# Mutational analysis of a minibinder against a Schistosoma ADF-H domain-containing protein

The target is an ADF-H domain-containing protein from Schistosoma.

Target sequence: MNSGVKCHSSCLVAYNDLKMHKKHRYVLLHIDGGGEVRILKEAKREATYEDFRNDMIEAMKLGDGRYVVYDYEYPNKTTDLFFIMWTPRNLSLLKNMVYASTMCCIKCQFQGVKHTLEAHDLEDISEERFIEVGKQNRLC

Starting binder sequence: GKLSKKERRERYKAAKQAVFENVKRGFLRDLKEAVSKGEDRKDAKRRLEKKYDKEQQKGLNKVDDDYEREKRRAAQ

Predicted structure:
């Protein structure tokens, strides 16, 4: 199903700033009431995993989904670019469908993302999960 | 057969995704049918959203129960 959702041009700028210039640790996006993907937060490079986790909890409390592009730093200090679709369990069916149907369109615009996480529970975005996905997609 | 921790987690994730897909498919099917029978689209969506939100939670609860049972067996 095509949701018809469009990405605001500022999202692409923020993505490029994160990818090319390392200005952000992660960028938090949502689909607004008008059906457009927009920036909610541009997290500093100093932002921690706990900051990210708290943002996901906040979305859950609001009954809303998120997309996140996250330059995740592994324990060995290397990084990978993750695209995360956060659709928490309490998300209404219609919101869940809108995020799911929009994901491919948005991800295609964010070229260079290495890993994708589709997450519904906090366990799906644990640091263990990031590391596990990173190992599955690496050549070593 | 016995599954590794990683295999159990992958099966759990796959089972959750199947719930979302089944609920989505049922919702879209029933919405199309309701509208073809003359029900107002907005009313049908609201009614069916409530129905399938409940089915989604029920399915996710079952998947959770199955996963917890599998974890207990692996620990024995």
């Amino acid at each position: 199903m095509n949701s018809g959702v469009k990405c605001h041009s500022s999202c692409l700028v923020a993505y490029n700033d994160l990818k090319m210039h390392k200005k952000h640790r992660y960028v938090l996006l949502h689909i607004d009431g008008g059906g457009e993907v927009r920036i909610l937060k541009e997290a500093k490079r100093e932002a921690t995993y706990e900051d990210f986790r708290n943002d996901m909890i906040e979305a859950m409390k609001l009954g809303d989904g998120r997309y996140v592009v996250y330059d995740y730093e592994y324990p060995n200090k290397t990084t990978d670019l993750f695209f995360i679709m956060w659709t928490p369990r309490n998300l209404s069916l219609l919101k869940n469908m809108v995020y799911a149907s929009t994901m491919c369109c948005i991800k295609c615009q964010f070229q260079g993302v290495k890993h994708t996480l589709e997450a519904h529970d906090l366990e799906d975005i644990s640091e263990e999960r990031f590391i596990e996905v990173g190992k599955q997609n690496r050549l070593c | 057969g016995k599954l590794s921790k990683k295999e159990r987690r992958e099966r759990y994730k796959a089972a959750k995704q199947a719930v979302f897909e089944n609920v989505k498919r049922g919702f879209l099917r029933d919405l199309k049918e309701a509208v073809s029978k003359g029900e107002d689209r907005k009313d049908a969506k609201r009614r069916l959203e409530k129905k399938y939100d409940k089915e989604q939670q029920k399915g996710l609860n079952k998947v959770d129960d199955d996963y917890e049972r599998e974890k207990r067996r692996a620990a024995q």

All structures and effects described here are computational predictions, and none rests on measurement.

## 1. F27Y

Binder Phe27, in helix 1, packs against target Leu93, Leu94 and Met97. The F27Y substitution is predicted to be neutral with respect to affinity. Tyr27 keeps all three contacts, suggesting that the ring does the work and the hydroxyl adds little. The starting design remains the baseline.

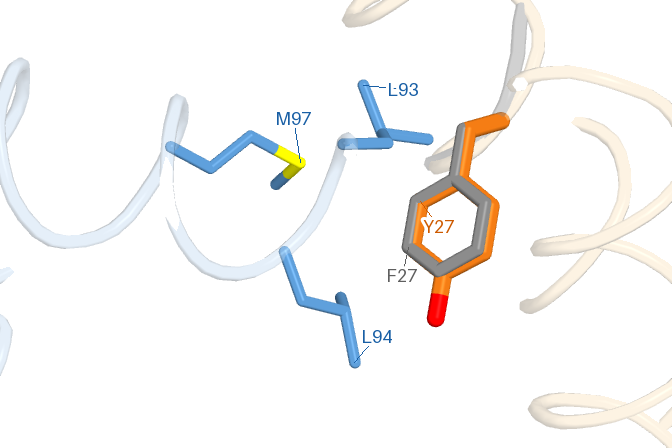
F27Y beside target Leu93, Leu94 and Met97, with the old side chain gray, the new one orange and target residues blue. Dashes in these pictures mark polar contacts in a single prediction; only those that persist from model to model count as bonds in the text.

## 2. Q17K+D64V

Binder Gln17 (helix 1) hydrogen-bonds to target His120, and binder Asp64 (helix 2) forms a salt bridge with target Arg89. Variant Q17K+D64V is predicted to be affinity-enhancing and becomes the baseline. Lys17 has no persistent partner, while Val64 packs against Arg89. Elsewhere, binder Tyr12 gains a hydrogen bond to target Asp121, and binder Tyr67 packs against target Glu123. These gains may outweigh the lost polar contacts, but neither mutation can be credited alone.

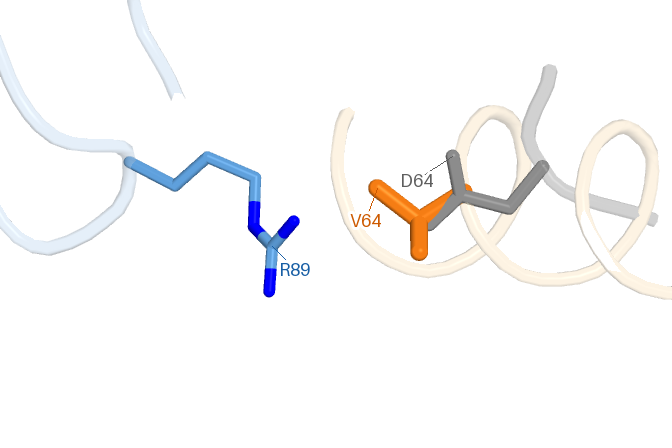
D64V beside target Arg89.

## 3. K6Y

Binder Lys6, early in helix 1, only grazes target Glu132 and Gln136. With K6Y, predicted affinity holds. Tyr6 rests against Glu132, a contact that is probably too peripheral to matter. The baseline is unchanged.

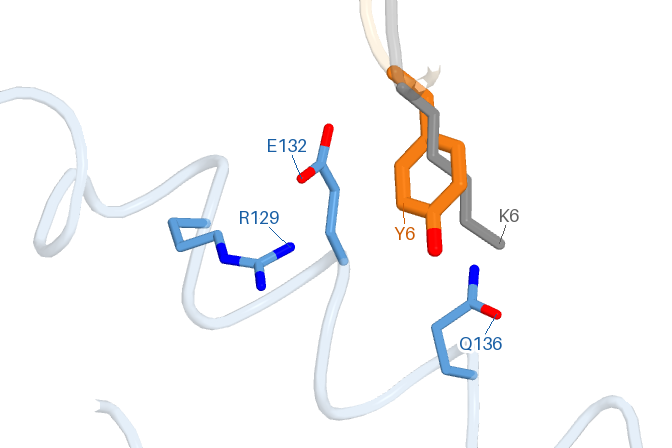
K6Y near target Arg129, Glu132 and Gln136.

## 4. F20T

Binder Phe20, midway along helix 1, packs against target Asn96 and His120. The F20T substitution sharply reduces predicted affinity and is discarded. No reliable bound arrangement emerges. A short, branched threonine probably cannot fill the space that the ring occupies between these residues.

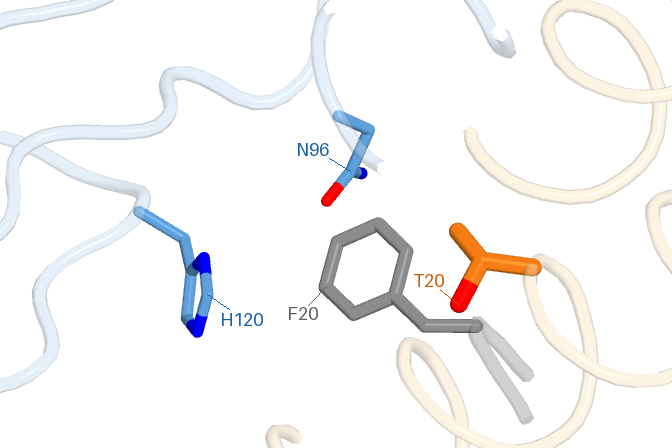
F20T with target Asn96 and His120.

## 5. F20Y+F27I

Binder Phe20 contacts target Asn96 and His120, while binder Phe27 covers target Leu93, Leu94 and Met97. Variant F20Y+F27I is predicted to be strongly affinity-lowering and is dropped. Its placement on the target is uncertain. Isoleucine may cover the hydrophobic patch less well than a ring does, although this design does not separate the two mutations.

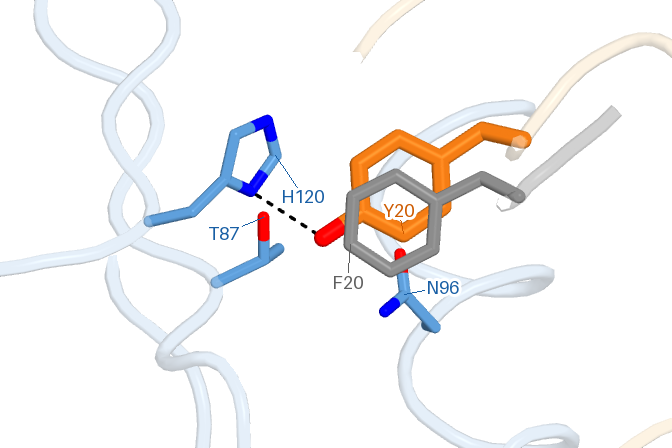
F20Y with target Thr87, Asn96 and His120.

## 6. K13W+F20S

Binder Lys13 (helix 1) lies near the like-charged target Arg129, and binder Phe20 lies against target Asn96 and His120. As a result of K13W+F20S, predicted affinity decreases steeply, so the baseline stands. The complex cannot be modelled with confidence. Given F20T, losing the ring at position 20 could suffice to explain this, leaving the effect of Trp13 unknown.

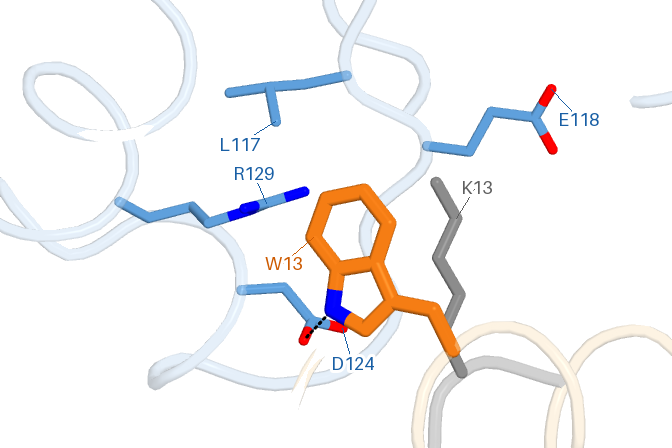
K13W near target Leu117, Glu118, Asp124 and Arg129.

## 7. Y12V

Binder Tyr12, in helix 1, hydrogen-bonds to target Asp121. The Y12V substitution reduces predicted affinity and is not kept. No dependable pose is obtained. Valine lacks both the reach and the hydroxyl of tyrosine, so the link to this target loop is presumably lost.

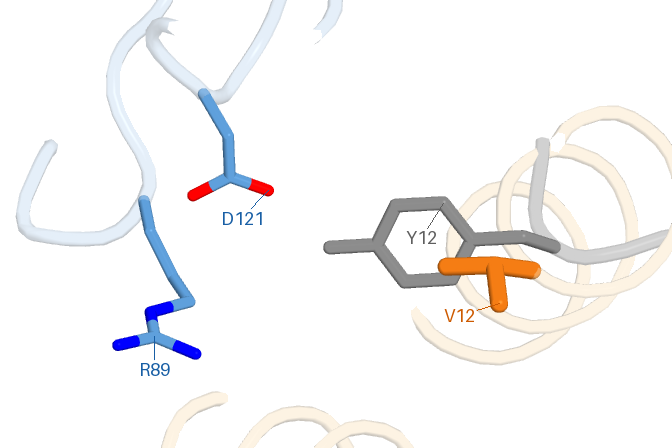
Y12V with target Arg89 and Asp121.

## 8. F27Y

This mutation is now made on the Q17K+D64V baseline, where binder Phe27 still touches target Leu93, Leu94 and Met97. Variant F27Y is predicted to be affinity-preserving, and Phe27 stays. Tyr27 contacts Leu93 and Met97, but both it and binder Lys45 lose touch with Leu94. Ring contact with the rest of the patch appears sufficient.

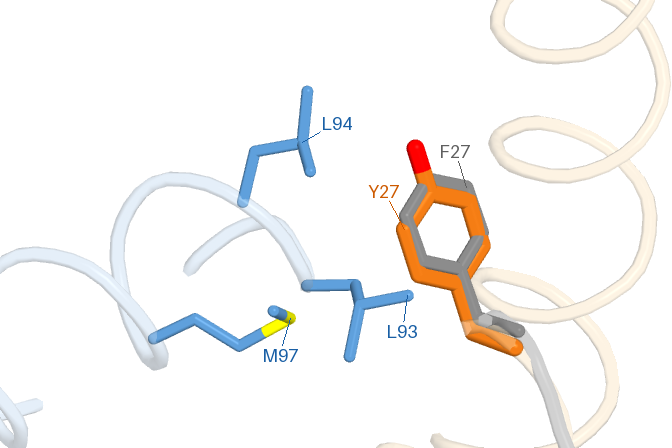
F27Y against target Leu93, Leu94 and Met97.

## 9. Y67E+K71F

Two binder residues late in helix 2 engage target Glu123: Tyr67 through packing and a hydrogen bond, and Lys71 through a salt bridge. As a result of Y67E+K71F, predicted affinity falls sharply, and the pair is discarded. The binding mode is unresolved. The mutations remove both polar partners and put a negative charge near the glutamate, any of which could contribute.

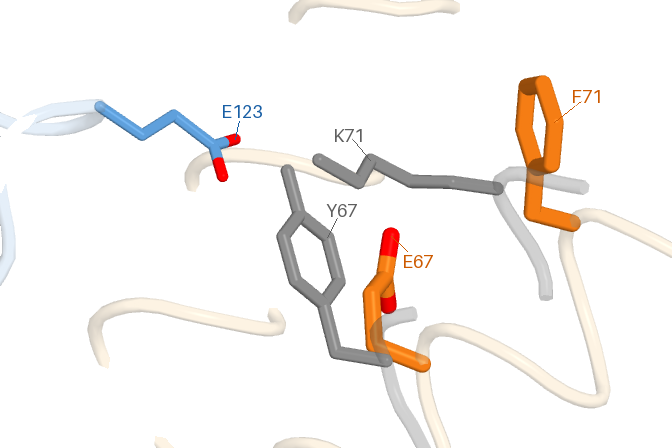
Y67E+K71F around target Glu123.

## 10. K13Y+V23Y

In helix 1, binder Lys13 sits near target Arg129, and binder Val23 packs against target Leu93. The K13Y+V23Y substitutions reduce predicted affinity and are not carried forward. No convincing complex forms in the model. Tyrosine may be too bulky at either site, and any relief of charge repulsion at position 13 does not rescue the pair.

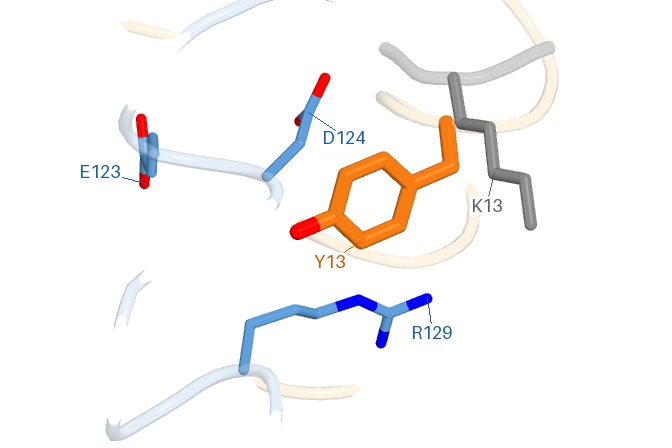
K13Y near target Glu123, Asp124 and Arg129.

## 11. Q57R+V64D

In helix 2, binder Gln57 has no consistent target contact, and binder Val64 packs against target Arg89. Variant Q57R+V64D is predicted to be affinity-lowering and is set aside. Its pose is uncertain, so there is no evidence that Asp64 restores its original salt bridge. Loss of valine packing is a possible cause, as is repulsion between binder Arg57 and target Arg89.

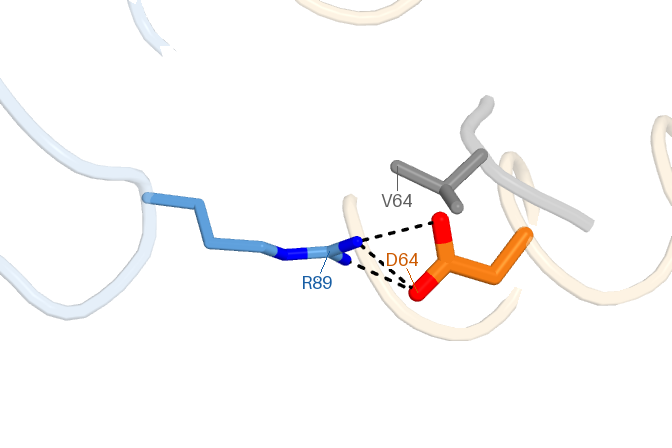
V64D beside target Arg89.

## 12. R9Y

Binder Arg9, in helix 1, forms a salt bridge with target Glu132. As a result of R9Y, predicted affinity increases greatly, and this design becomes the baseline. Tyr9 packs against target Glu123 and Arg129 and hydrogen-bonds to target Asp124, while binder Lys6 takes over the bridge to Glu132. Tyrosine probably suits this mixed-charge surface because its ring can lie along the side-chain stems and its hydroxyl can bind a carboxylate, without placing a positive charge near Arg129.

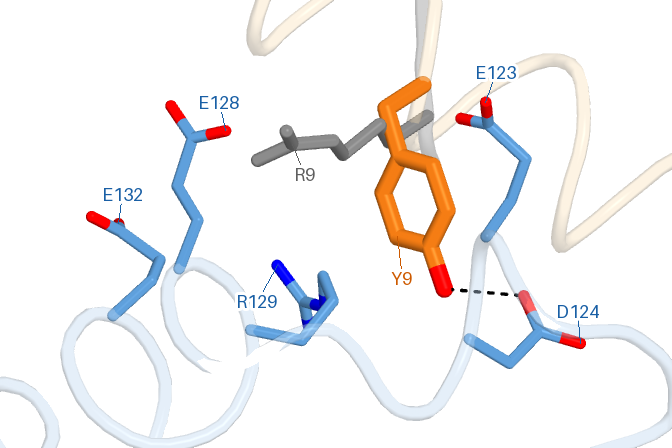
R9Y among target Glu123, Asp124, Glu128, Arg129 and Glu132.

## 13. F20Y+D53N

Binder Phe20 packs against target Asn96 and His120, and binder Asp53 (helix 2) hydrogen-bonds to the backbone of target Leu93. The F20Y+D53N substitutions enhance predicted affinity and join the baseline. Tyr20 and Asn53 keep the same partners, so the contacts do not explain the gain or assign it to either mutation. Tyrosine is evidently acceptable at position 20 here, which points toward F27I as the problem in design 5, although the backgrounds differ.

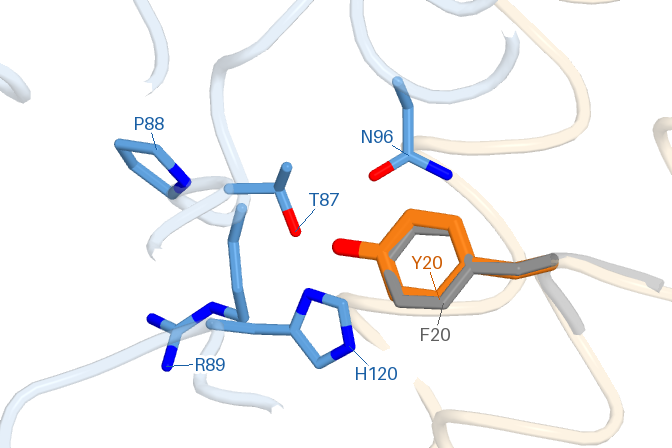
F20Y with target Thr87, Pro88, Arg89, Asn96 and His120.

## 14. K16E+V63A

Binder Lys16 (helix 1) forms salt bridges with target Asp121 and Asp124, whereas binder Val63 (helix 2) has no stable target contact. Variant K16E+V63A is predicted to be affinity-lowering, and the baseline is retained. Glu16 packs against target His120 but lies near both aspartates, and Ala63 has no lasting partner. Binder Lys13 shifts away from target Arg129 to pair with the aspartates, and binder Lys71 loses its bridge to target Glu123. Charge reversal is the likelier cause, though it is not isolated.

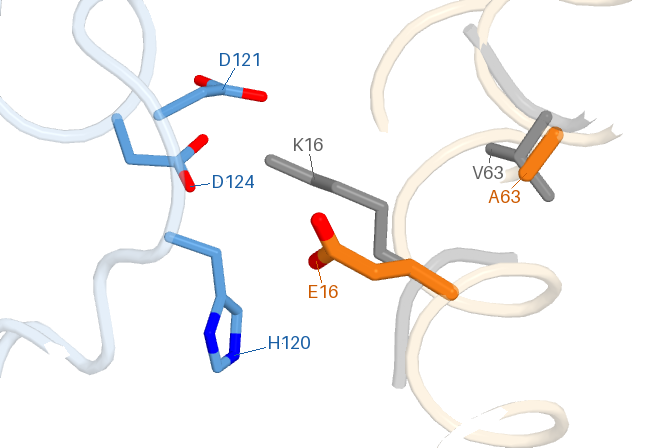
K16E+V63A, shown with target His120, Asp121 and Asp124.

## 15. Y67I

Binder Tyr67 packs against target Glu123 and hydrogen-bonds to it. As a result of Y67I, predicted affinity decreases greatly, and Tyr67 stays. Ile67 makes no sustained contact. Binder Tyr12 also loses its hydrogen bonds to target Arg89 and Asp121, and binder Lys71 its bridge to Glu123, while binder Asn61 gains a hydrogen bond to Arg89. Tyr67 thus seems to support a wider polar network, consistent with design 9.

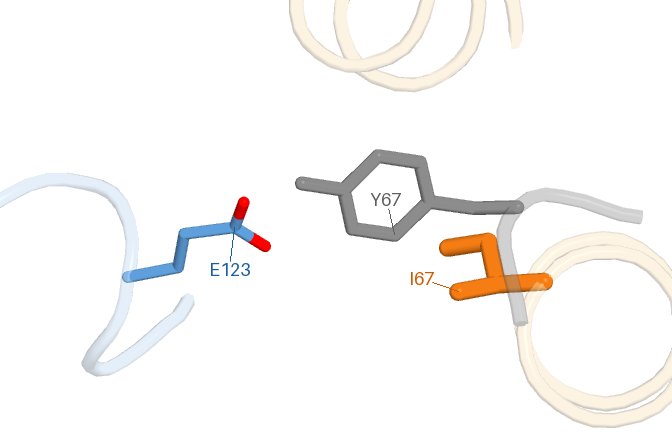
Y67I beside target Glu123.

## 16. Q57E

In the current baseline, binder Gln57 hydrogen-bonds to the backbone of target Arg89. The Q57E substitution is neutral with respect to predicted affinity and is not adopted. Glu57 keeps no regular contact, suggesting that this bond contributes little or that attraction to the nearby arginine offsets its loss.

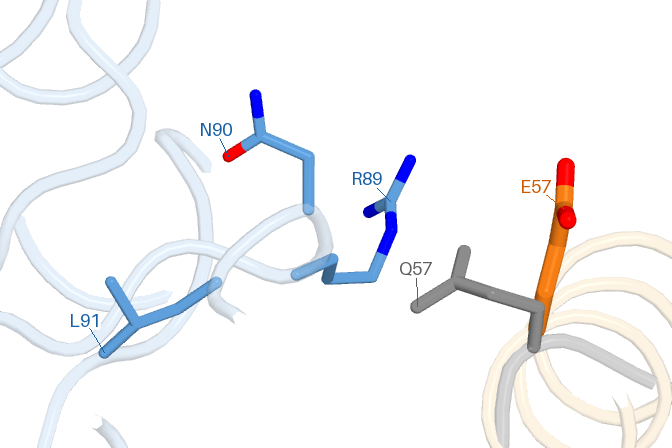
Q57E near target Arg89, Asn90 and Leu91.

## 17. Y20F+E49K

Binder Tyr20 packs against target Asn96 and His120, and binder Glu49 (helix 2) against target Leu94. Variant Y20F+E49K is predicted to be strongly affinity-lowering and is discarded. Phe20 and Lys49 retain these contacts, so the cause is unclear. Because earlier baselines accommodate Phe20, the charge reversal near binder Lys45 is a plausible contributor, but the lost hydroxyl may also matter.

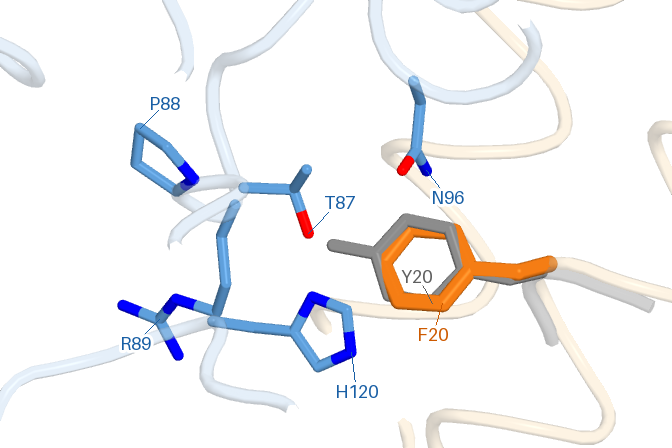
Y20F with target Thr87, Pro88, Arg89, Asn96 and His120.

## The best design and what the target favors

Design 13 is the best overall, carrying R9Y+Q17K+F20Y+D53N+D64V. Its interface is modelled with confidence, and its predicted affinity is far higher than that of the starting design.

Final binder sequence: GKLSKKERYERYKAAKKAVYENVKRGFLRDLKEAVSKGEDRKDAKRRLEKKYNKEQQKGLNKVVDDYEREKRRAAQ

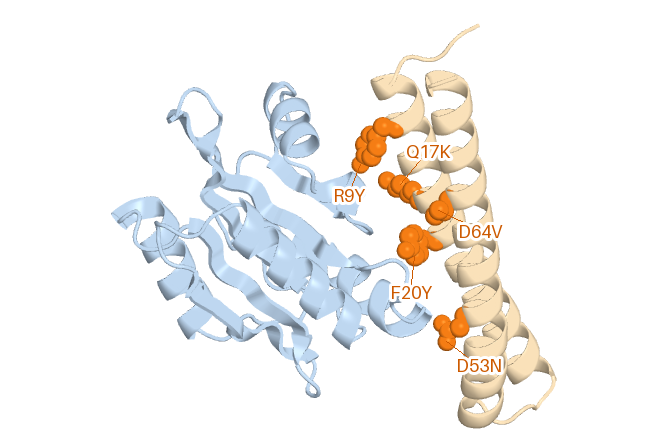
The final complex, with the target pale blue, the binder pale orange and side chains that differ from the start as orange spheres.

The predictions favor tyrosines at binder positions 9, 12 and 67, where they combine packing with hydrogen bonds to target Asp124, Asp121 and Glu123, respectively. Lysines at binder positions 16 and 71 complement the same acidic cluster. Binder position 20 favors an aromatic ring against target Asn96 and His120, and position 27 accepts phenylalanine or tyrosine on the patch of target Leu93, Leu94 and Met97. The best design also has binder Val64 against target Arg89 and binder Asn53 at the backbone of target Leu93, though each enters as half of a pair. Binder positions 6 and 57 tolerate tyrosine and glutamate, respectively, without predicted benefit.

Single mutations argue against threonine at binder position 20 and against aliphatic replacements for binder Tyr12 or Tyr67. With less certainty, paired mutations disfavor acidic residues at binder positions 16 and 67, bulky rings at 13 or 23, isoleucine at 27 and lysine at 49.